# Strand, helix and a greasy loop: designing a minibinder against a LytTR-family regulator

The target is a LytTR family transcriptional regulator from Fibrella rubiginis, and the sequence used here may be one domain of it. LytTR domains are best known for binding DNA.

Target sequence: MPKQGQQQLAVSELVYLRSEGNYTWLFWTNGQQTLLPRTLKYVEAKLPANAFVRLHRHHTVNSSHVVGVCQKVTGLVVRLSNGQSLVVARRRRSQILKQFQSLYERLENRP

The site combines strands, helices and loops. Its strands offer aromatic and aliphatic residues such as Y23, W25 and L35, next to polar ones such as Q32, Q33 and T34. Around them lie P37 and R38 in a loop, and Y42, V43 and K46 on a helix. A binder therefore meets greasy surface, exposed strand backbone and scattered positive charge.

The binder is an 81-residue minibinder. Its first strand and first helix, along with the loop before the strand, supply most of the positions discussed here.

Starting binder: DEDEWDAALQIRKNDKGRIVYTLRFKKVKKENIEFARKLVKMIKNKKARAELKAAVEKLAKEAAGSNKPMTLRVEEDPSDQ

Here is the predicted structure of the unmutated complex.
């Protein structure tokens, strides 16, 4: 990560990743964006294990920045701390619901 | 290996609210220059894109093959589109 003329950003400040062809956008809490000439899979391998979760082939989110999980007509949507909402691939829906159960099935639905 | 961020484009606002484009290289090699050209095309602001592109092409001519880290930075004027 670039250092001169800017703060070093911790991984905890990384909200989500988006693939674009053979490169990856990184979206940070302070509104910064970084574009790396590496695939999403490559970038994911450099991140702490179990801290990020893939929503579909183009999006991977930081679990600590997920603030809601909602079922919409168009599909399951994950809401992030930066105000963005991202769609979950159908084959990943069960995993996402299980992982973020407390944000979808709050206490009034479970003892 | 863990430092495979050989070229990266950062987009941020500075303390004055101006958008700053920073293109960083760990090595100035042909592959990284090629990626830098692609990264510059992602910039929407025409003046910043042209300035950074010109800087990349100058770097490609003058420092190709260098293993030294390099940084190119362009700040938008408040009145730019």
């Amino acid at each position: 990560m670039p250092k001169q003329g800017q703060q070093q950003l911790a991984v905890s400040e990384l909200v989500y990743l988006r693939s674009e062809g053979n490169y990856t956008w990184l979206f940070w809490t302070n509104g910064q964006q970084t574009l790396l000439p590496r695939t999403l899979k490559y970038v994911e391998a450099k991140l702490p294990a179990n801290a990020f979760v893939r929503l579909h082939r183009h999006h991977t989110v930081n679990s600590s920045h997920v603030v809601g999980v909602c079922q919409k007509v168009t599909g399951l949507v994950v809401r992030l701390s930066n105000g963005q909402s991202l769609v979950v691939a159908r084959r990943r829906r069960s995993q996402i619901l299980k992982q973020f159960q407390s944000l979808y099935e709050r206490l009034e639905n479970r003892p | 290996d863990e430092d495979e961020w050989d070229a990266a484009l950062q987009i941020r606002k500075n303390d004055k609210g101006r958008i700053v484009y920073t293109l960083r290289f760990k090595k100035v090699k042909k592959e990284n220059i090629e990626f830098a050209r692609k990264l510059v095309k992602m910039i929407k602001n025409k003046k910043a894109r042209a300035e950074l592109k010109a800087a990349v092409e100058k770097l490609a001519k003058e420092a190709a093959g260098s293993n030294k880290p390099m940084t190119l930075r362009v700040e938008e004027d408040p009145s730019d589109q």

Nothing here has been measured: the structures are predicted, and each effect on affinity is a computational call, read from how a structure prediction model scored the interface. Each variant is compared with the incumbent, the best design at that point.

## F35->H

F35 sits on the binder's first helix. The starting design is the incumbent, and it has no pose reliable enough to say what F35 touches. This variant puts histidine there.

The substitution is expected to enhance affinity greatly, and the variant becomes the incumbent. H35 now rests against target P37. Histidine is smaller than phenylalanine, so it may simply fit better, but without a trustworthy starting pose that remains a guess.

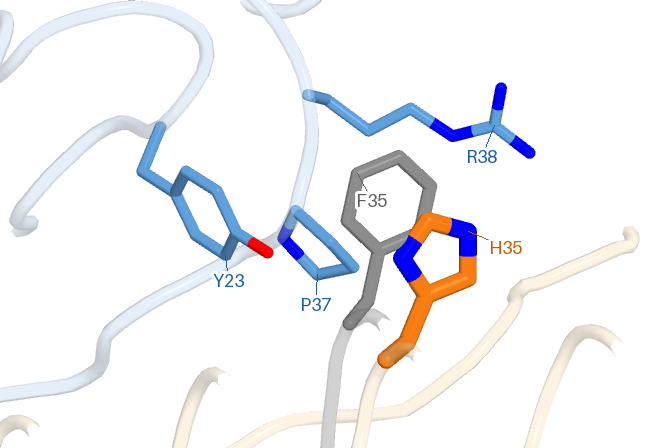
Close-up of F35->H near target residues Y23, P37 and R38, with the old side chain in gray, the new one in orange and the target in blue. Throughout, dashed lines are the polar contacts of just the one model drawn; the text follows the consensus of the predictions, so the two can differ.

## A8->G and L9->K

Both residues are on the binder's first strand. A8 lightly grazes target T34, L35 and L36, while L9 forms a backbone-to-backbone hydrogen bond with target L35. The variant swaps in glycine and lysine.

Together they are expected to reduce affinity drastically, so the incumbent stays. The model no longer finds a reliable pose, leaving no contacts to compare. Lysine does put a charge where a greasy side chain was, a plausible cause, though the glycine could share the blame.

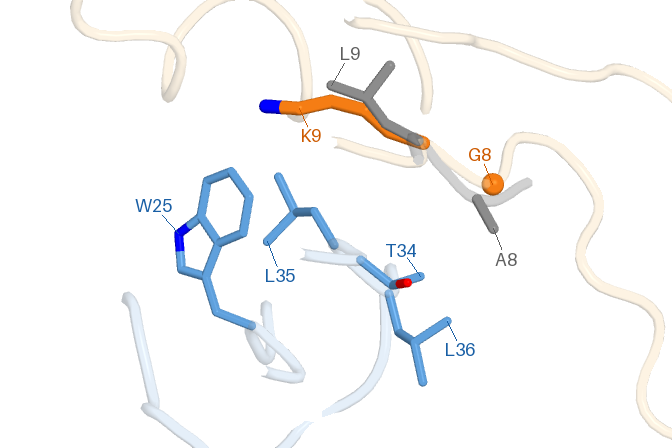
Close-up of A8->G and L9->K near target residues W25, T34, L35 and L36.

## D6->M and I11->S

D6, in the loop before the first strand, forms a salt bridge with target R38. I11, on that strand, packs against target W25 and shares a backbone-to-backbone hydrogen bond with target Q33. Methionine replaces the first and serine the second.

The pair is expected to cut affinity severely, and the incumbent is kept. M6 has no lasting contact with the target. S11 keeps the backbone bond to Q33 but loses the packing on W25. One substitution removes a charge pair and the other removes greasy surface; the variant can't say which matters more.

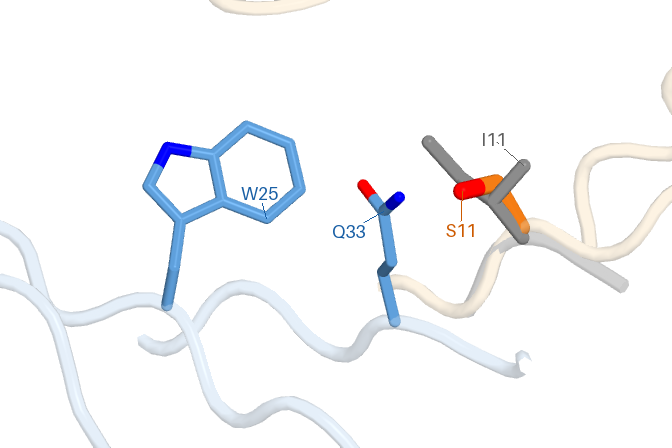
Close-up of I11->S near target residues W25 and Q33.

## W5->Y and K38->W

W5, in the loop before the first strand, makes only slight contact with target K3. K38, on the first helix, lies against target Y23. Here tyrosine takes position 5 and tryptophan takes position 38.

This variant is expected to reduce affinity, and the incumbent holds. Y5 makes slight contact with target R38 instead, W38 still lies against Y23, and the binder's H35 gains a hydrogen bond to Y23. Nothing in these contacts explains the decline.

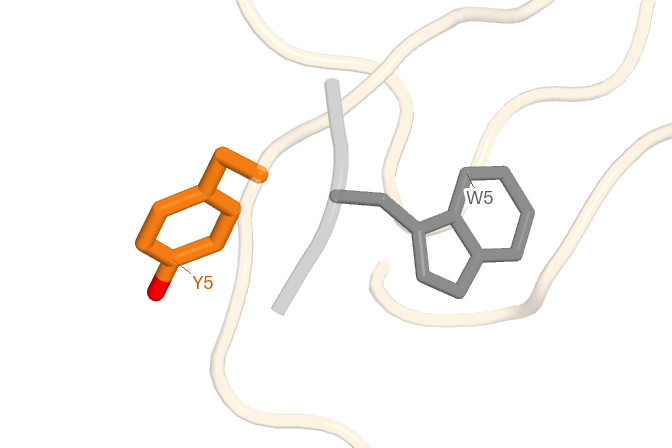
Close-up of W5->Y, with the old binder laid onto the new pose and no target residue close enough to be drawn.

## D3->F and T22->N

D3 is in the loop near the binder's start and only just reaches target K46. T22, on the second strand, has no lasting target contact. They become phenylalanine and asparagine.

The combination is expected to enhance affinity, and this variant takes over as the incumbent. F3 now packs against target P2 and K46, while N22 still has no lasting contact. The larger aromatic surface at position 3 is the likelier contributor, but the two substitutions were not tested apart.

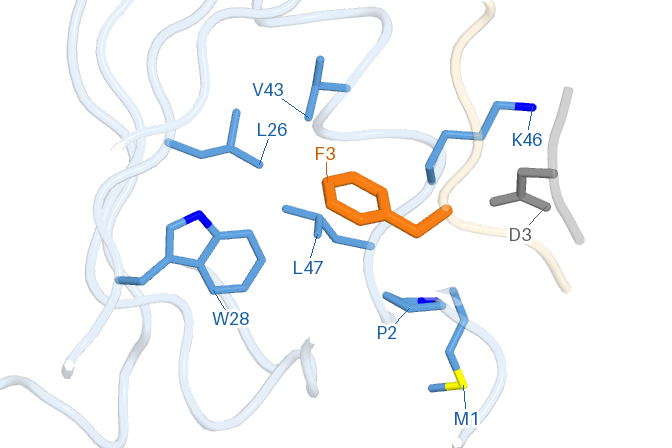
Close-up of D3->F, with the old binder laid onto the new pose, near target residues M1, P2, L26, W28, V43, K46 and L47.

## R12->M

R12, on the first strand, lies along target Q32. The variant replaces it with methionine.

Predicted affinity is essentially unchanged, so the incumbent stays in place. M12 also lies along Q32, although F3 loses its packing on K46 and the binder's Q10 loses a hydrogen bond to Q32. Both side chains are long enough to cover Q32, which suggests that the positive charge of arginine adds little here.

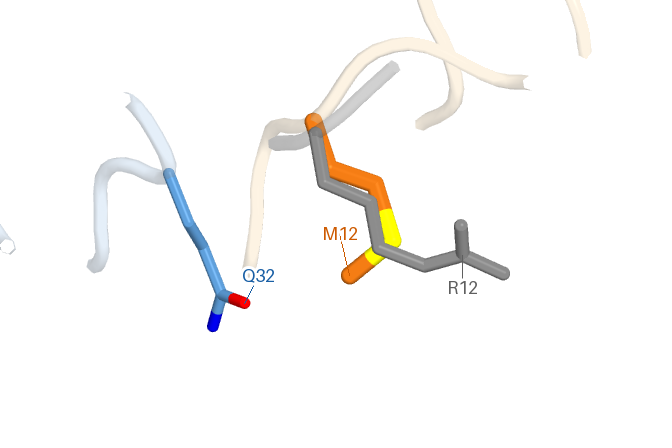
Close-up of R12->M near target residue Q32.

## A7->G

A7, at the start of the first strand, lightly touches target L36 and P37. Glycine removes its small side chain.

The change is expected to reduce affinity, and the incumbent remains. G7 keeps only a faint contact with P37, and F3 no longer packs on K46. Glycine also makes a backbone more flexible, which may be unwelcome in a strand.

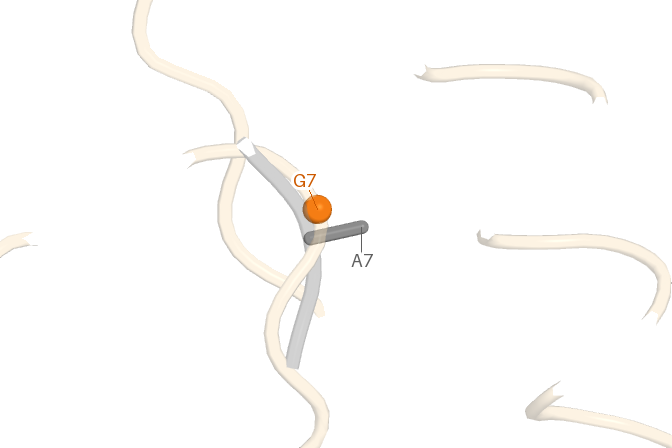
Close-up of A7->G, with no target residue close enough to be drawn.

## L9->S and Q10->H

These neighbors are on the first strand. L9 has its backbone-to-backbone hydrogen bond with target L35, and Q10 hydrogen-bonds to target Q32. The variant introduces serine and histidine.

A large loss of affinity is expected, and the incumbent is retained. S9 keeps the backbone bond, while H10 switches to target T34, which it both packs against and hydrogen-bonds. The surviving contacts don't account for so large a drop. Serine is smaller and more polar than leucine, a possible reason, but the change at position 10 clouds the reading.

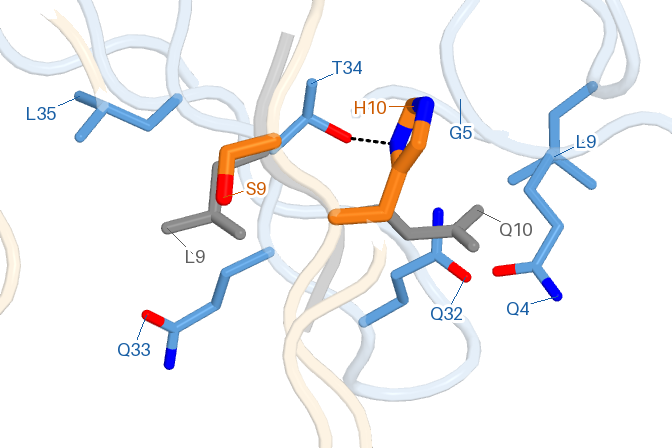
Close-up of L9->S and Q10->H near target residues Q4, G5, L9, Q32, Q33, T34 and L35.

## L9->F

This variant changes L9 alone, the strand residue whose backbone pairs with target L35. Phenylalanine is greasy too, but bulkier.

Affinity is expected to fall sharply, so the incumbent is unchanged. On paper the contacts improve: F9 keeps the backbone bond and adds packing on target W25 and L35. They don't explain the result, though the extra bulk may be hard to accommodate.

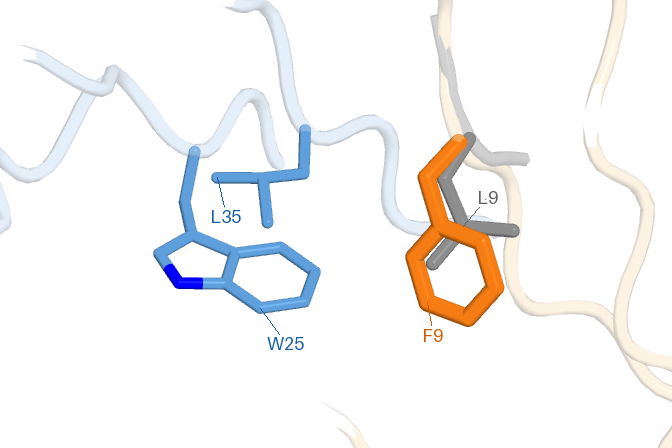
Close-up of L9->F near target residues W25 and L35.

## L9->Q

Again L9 is the only residue altered, and its incumbent contact is the backbone pairing with target L35. Glutamine is similar in length to leucine but polar.

The substitution is expected to reduce affinity severely, and the incumbent stands. No reliable pose emerges, so the new contacts are unknown. With size roughly matched, polarity is the likeliest culprit.

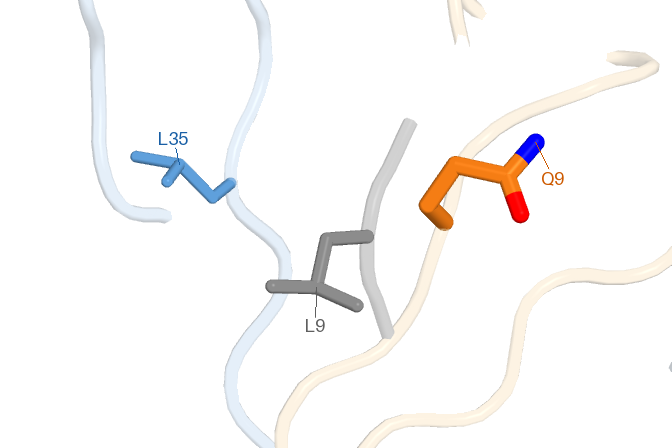
Close-up of L9->Q near target residue L35.

## D6->N and L39->Q

D6 holds its salt bridge with target R38. L39, on the first helix, packs against target Y23 and L35. Asparagine and glutamine take their places.

Little or no net change in affinity is expected, and the incumbent is not replaced. The pose shifts. N6 is left with a faint contact to P37, while Q39 still packs on Y23 and L35 and its side chain adds a hydrogen bond to the backbone of L35. That new bond may offset the lost salt bridge, but the pair can't be separated.

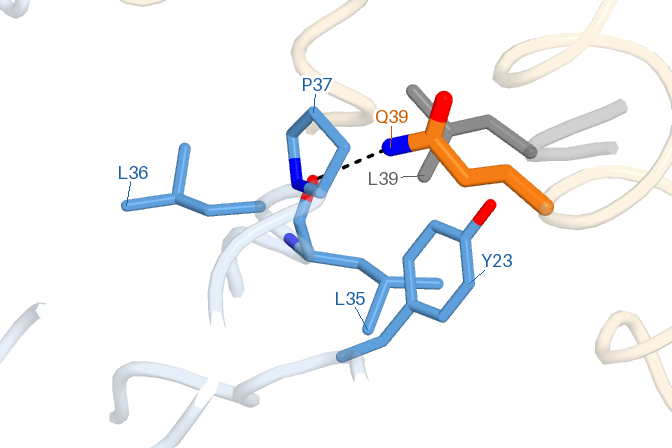
Close-up of L39->Q near target residues Y23, L35, L36 and P37.

## E2->T and L9->I

E2, near the start of the binder, brushes target M1. L9 keeps its backbone pairing with target L35. This variant brings in threonine and isoleucine.

Predicted affinity stays about level, and the incumbent carries on. I9 preserves the backbone bond, T2 packs against target Q8, and the binder's D1 gains a backbone-to-backbone hydrogen bond with target V11. Isoleucine is as greasy as leucine and similar in size, which may be why position 9 tolerates it.

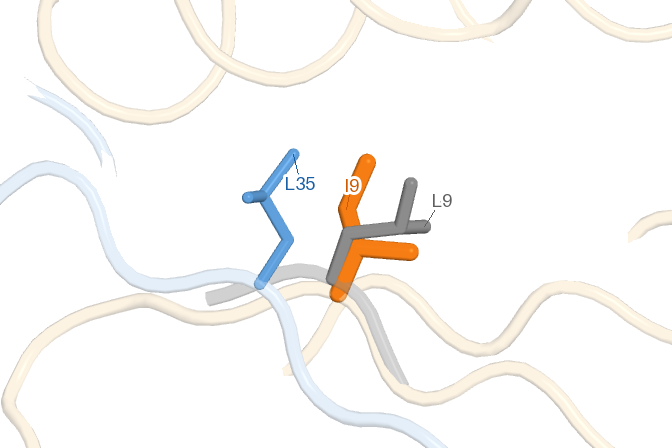
Close-up of L9->I near target residue L35.

## D6->P and L9->R

D6 contributes the salt bridge with target R38, and L9 the backbone bond with target L35. Proline and arginine replace them.

The pair is expected to reduce affinity by a wide margin, leaving the incumbent as it was. The model gives no dependable pose. Arginine places a charge at position 9, as lysine did, which may be costly, but losing the acid at position 6 could matter as well.

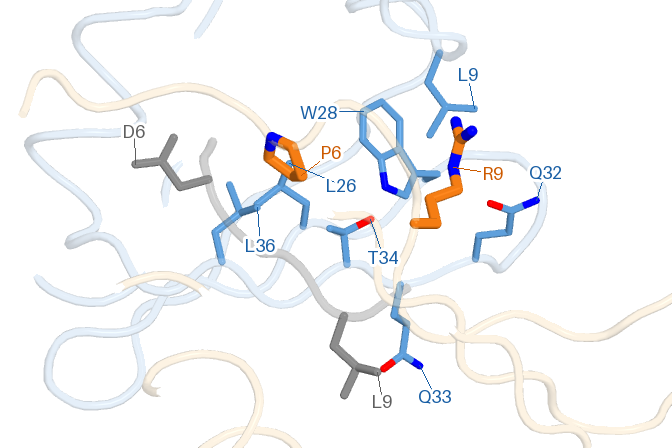
Close-up of L9->R and D6->P, with the variant laid onto the earlier design's pose, near target residues L9, L26, W28, Q32, Q33, T34 and L36.

## E4->G

E4 lies in the loop before the first strand and has no lasting contact with the target. Glycine removes its side chain and its charge.

No real change in affinity is expected, so the incumbent keeps its place. G4 has no lasting contact either, which fits a side chain that had no contact to lose.

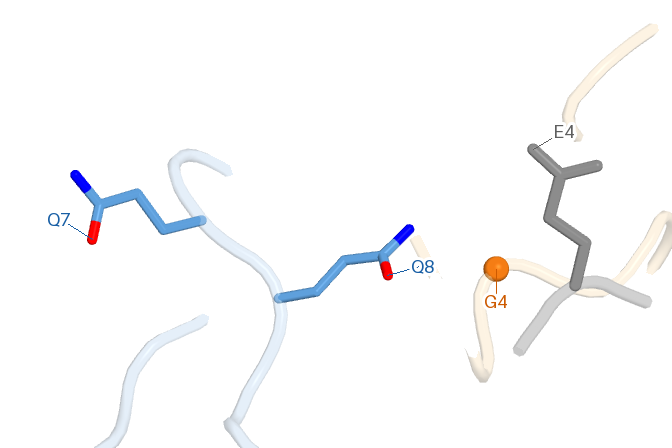
Close-up of E4->G near target residues Q7 and Q8.

## E2->S and A7->W

E2 brushes target M1, and A7 lightly touches target L36 and P37. The variant has serine at position 2 and tryptophan at position 7.

It is expected to reduce affinity, and the incumbent is kept. W7 does pack on P37, but S2 has no lasting contact and the pose shifts. On the helix, H35 loses its packing on P37, and K38 and L39 lose theirs on Y23. Tryptophan is far larger than alanine and may push the helix off its surface.

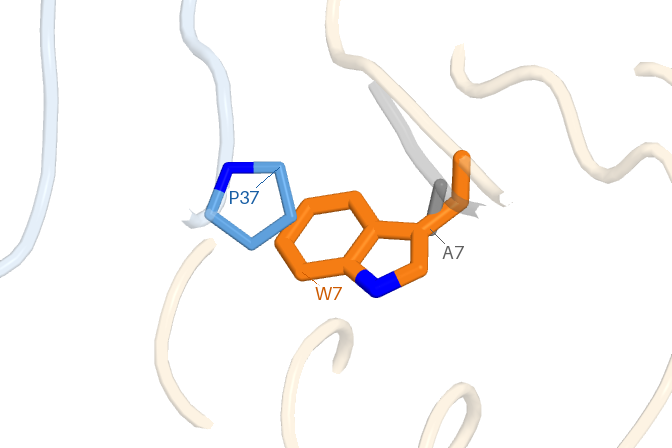
Close-up of A7->W near target residue P37.

## F3->S and L9->M

F3 packs against target P2 and K46, and L9 has its backbone bond with target L35. Serine and methionine replace them.

Affinity is expected to drop, and the incumbent survives. S3 has no lasting contact. M9 keeps the backbone bond and also packs on L35, while Q10 now packs on Q32. The loss of aromatic surface at position 3 is a reasonable explanation, though methionine may contribute.

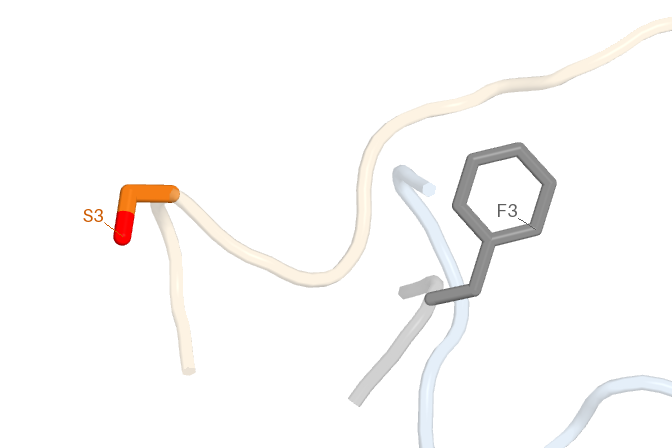
Close-up of F3->S, with the old binder laid onto the new pose and no target residue close enough to be drawn.

## E4->K and R12->M

E4 has no lasting target contact, and R12 lies along target Q32. Lysine reverses the charge at position 4, and methionine removes the charge at position 12.

Affinity is expected to hold roughly steady, and the incumbent does not change. K4 touches nothing for long, and M12 still covers Q32, although Q10 loses its hydrogen bond to Q32. Position 4 may be too far from the target for its charge to matter much.

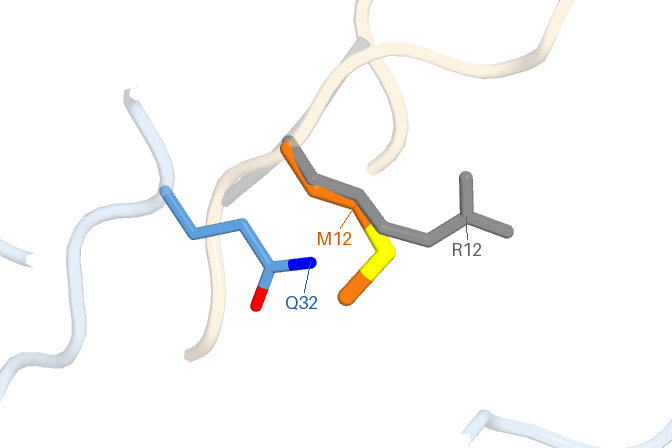
Close-up of R12->M near target residue Q32.

## H35->L and M42->K

Both residues are on the first helix. H35 packs on target P37, and M42 packs on target L35. Leucine and lysine are substituted.

Together they are expected to enhance affinity, and this variant becomes the incumbent. L35 of the binder still packs on P37. K42 keeps its contact with the target's L35, adds Y23, and forms a salt bridge with target E20, while F3 loses its packing on K46. The new charge pair is an attractive explanation, but leucine's share is unknown.

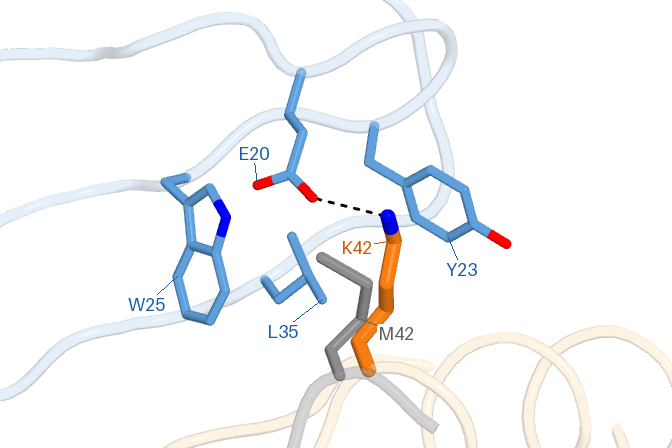
Close-up of M42->K near target residues E20, Y23, W25 and L35.

## The best design

The last incumbent is the best design overall, with a far stronger predicted affinity than the start and a confident predicted interface. It differs from the start by D3->F, T22->N, F35->L and M42->K.

Final binder: DEFEWDAALQIRKNDKGRIVYNLRFKKVKKENIELARKLVKKIKNKKARAELKAAVEKLAKEAAGSNKPMTLRVEEDPSDQ

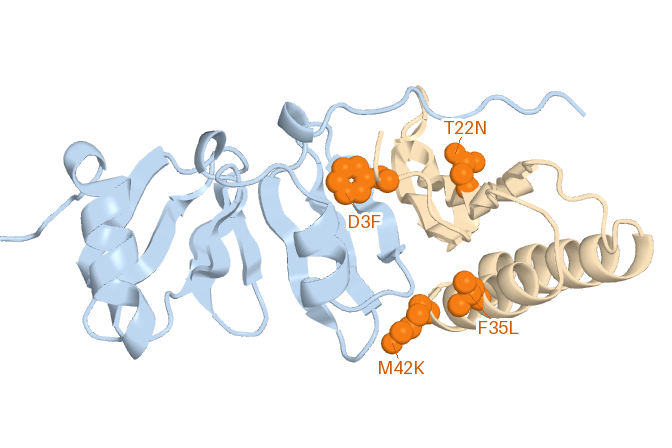
The whole final complex, with the target in pale blue, the binder in pale orange and the side chains that differ from the start as orange spheres.

## What this target wants from a binder

The predictions favor a greasy anchor in the loop before the first strand. In the final model, F3 packs among target V11, L14, L26, W28 and L47, and W5 covers L36, Y42, V43 and K46. An aromatic at position 3 looks useful, though it was never tested alone.

On the first strand, position 9 is the most demanding. Leucine serves well and isoleucine appears tolerated. Glutamine and phenylalanine each look very harmful alone, and the variants with lysine, serine or arginine fare just as badly, though each carried a second change. The backbone bond to target L35 is not enough by itself, since it persists in several weaker variants. Position 7 favors small alanine over glycine, and probably over tryptophan. I11 offers greasy packing on W25, and position 12 needs reach over Q32 more than charge.

On the first helix, position 35 favors histidine over phenylalanine, and leucine also works alongside K42. Position 39 can apparently be leucine or glutamine, while a lysine at position 42 can pair with target E20.

An acid at position 6 can pair with target R38, but its value is unsettled: asparagine came at no net cost when paired with L39->Q, while methionine and proline appeared only in variants that fared much worse. Position 4 seems free to vary. What the predictions warn against most clearly is polarity or excess bulk at position 9, even when the visible contacts look sound.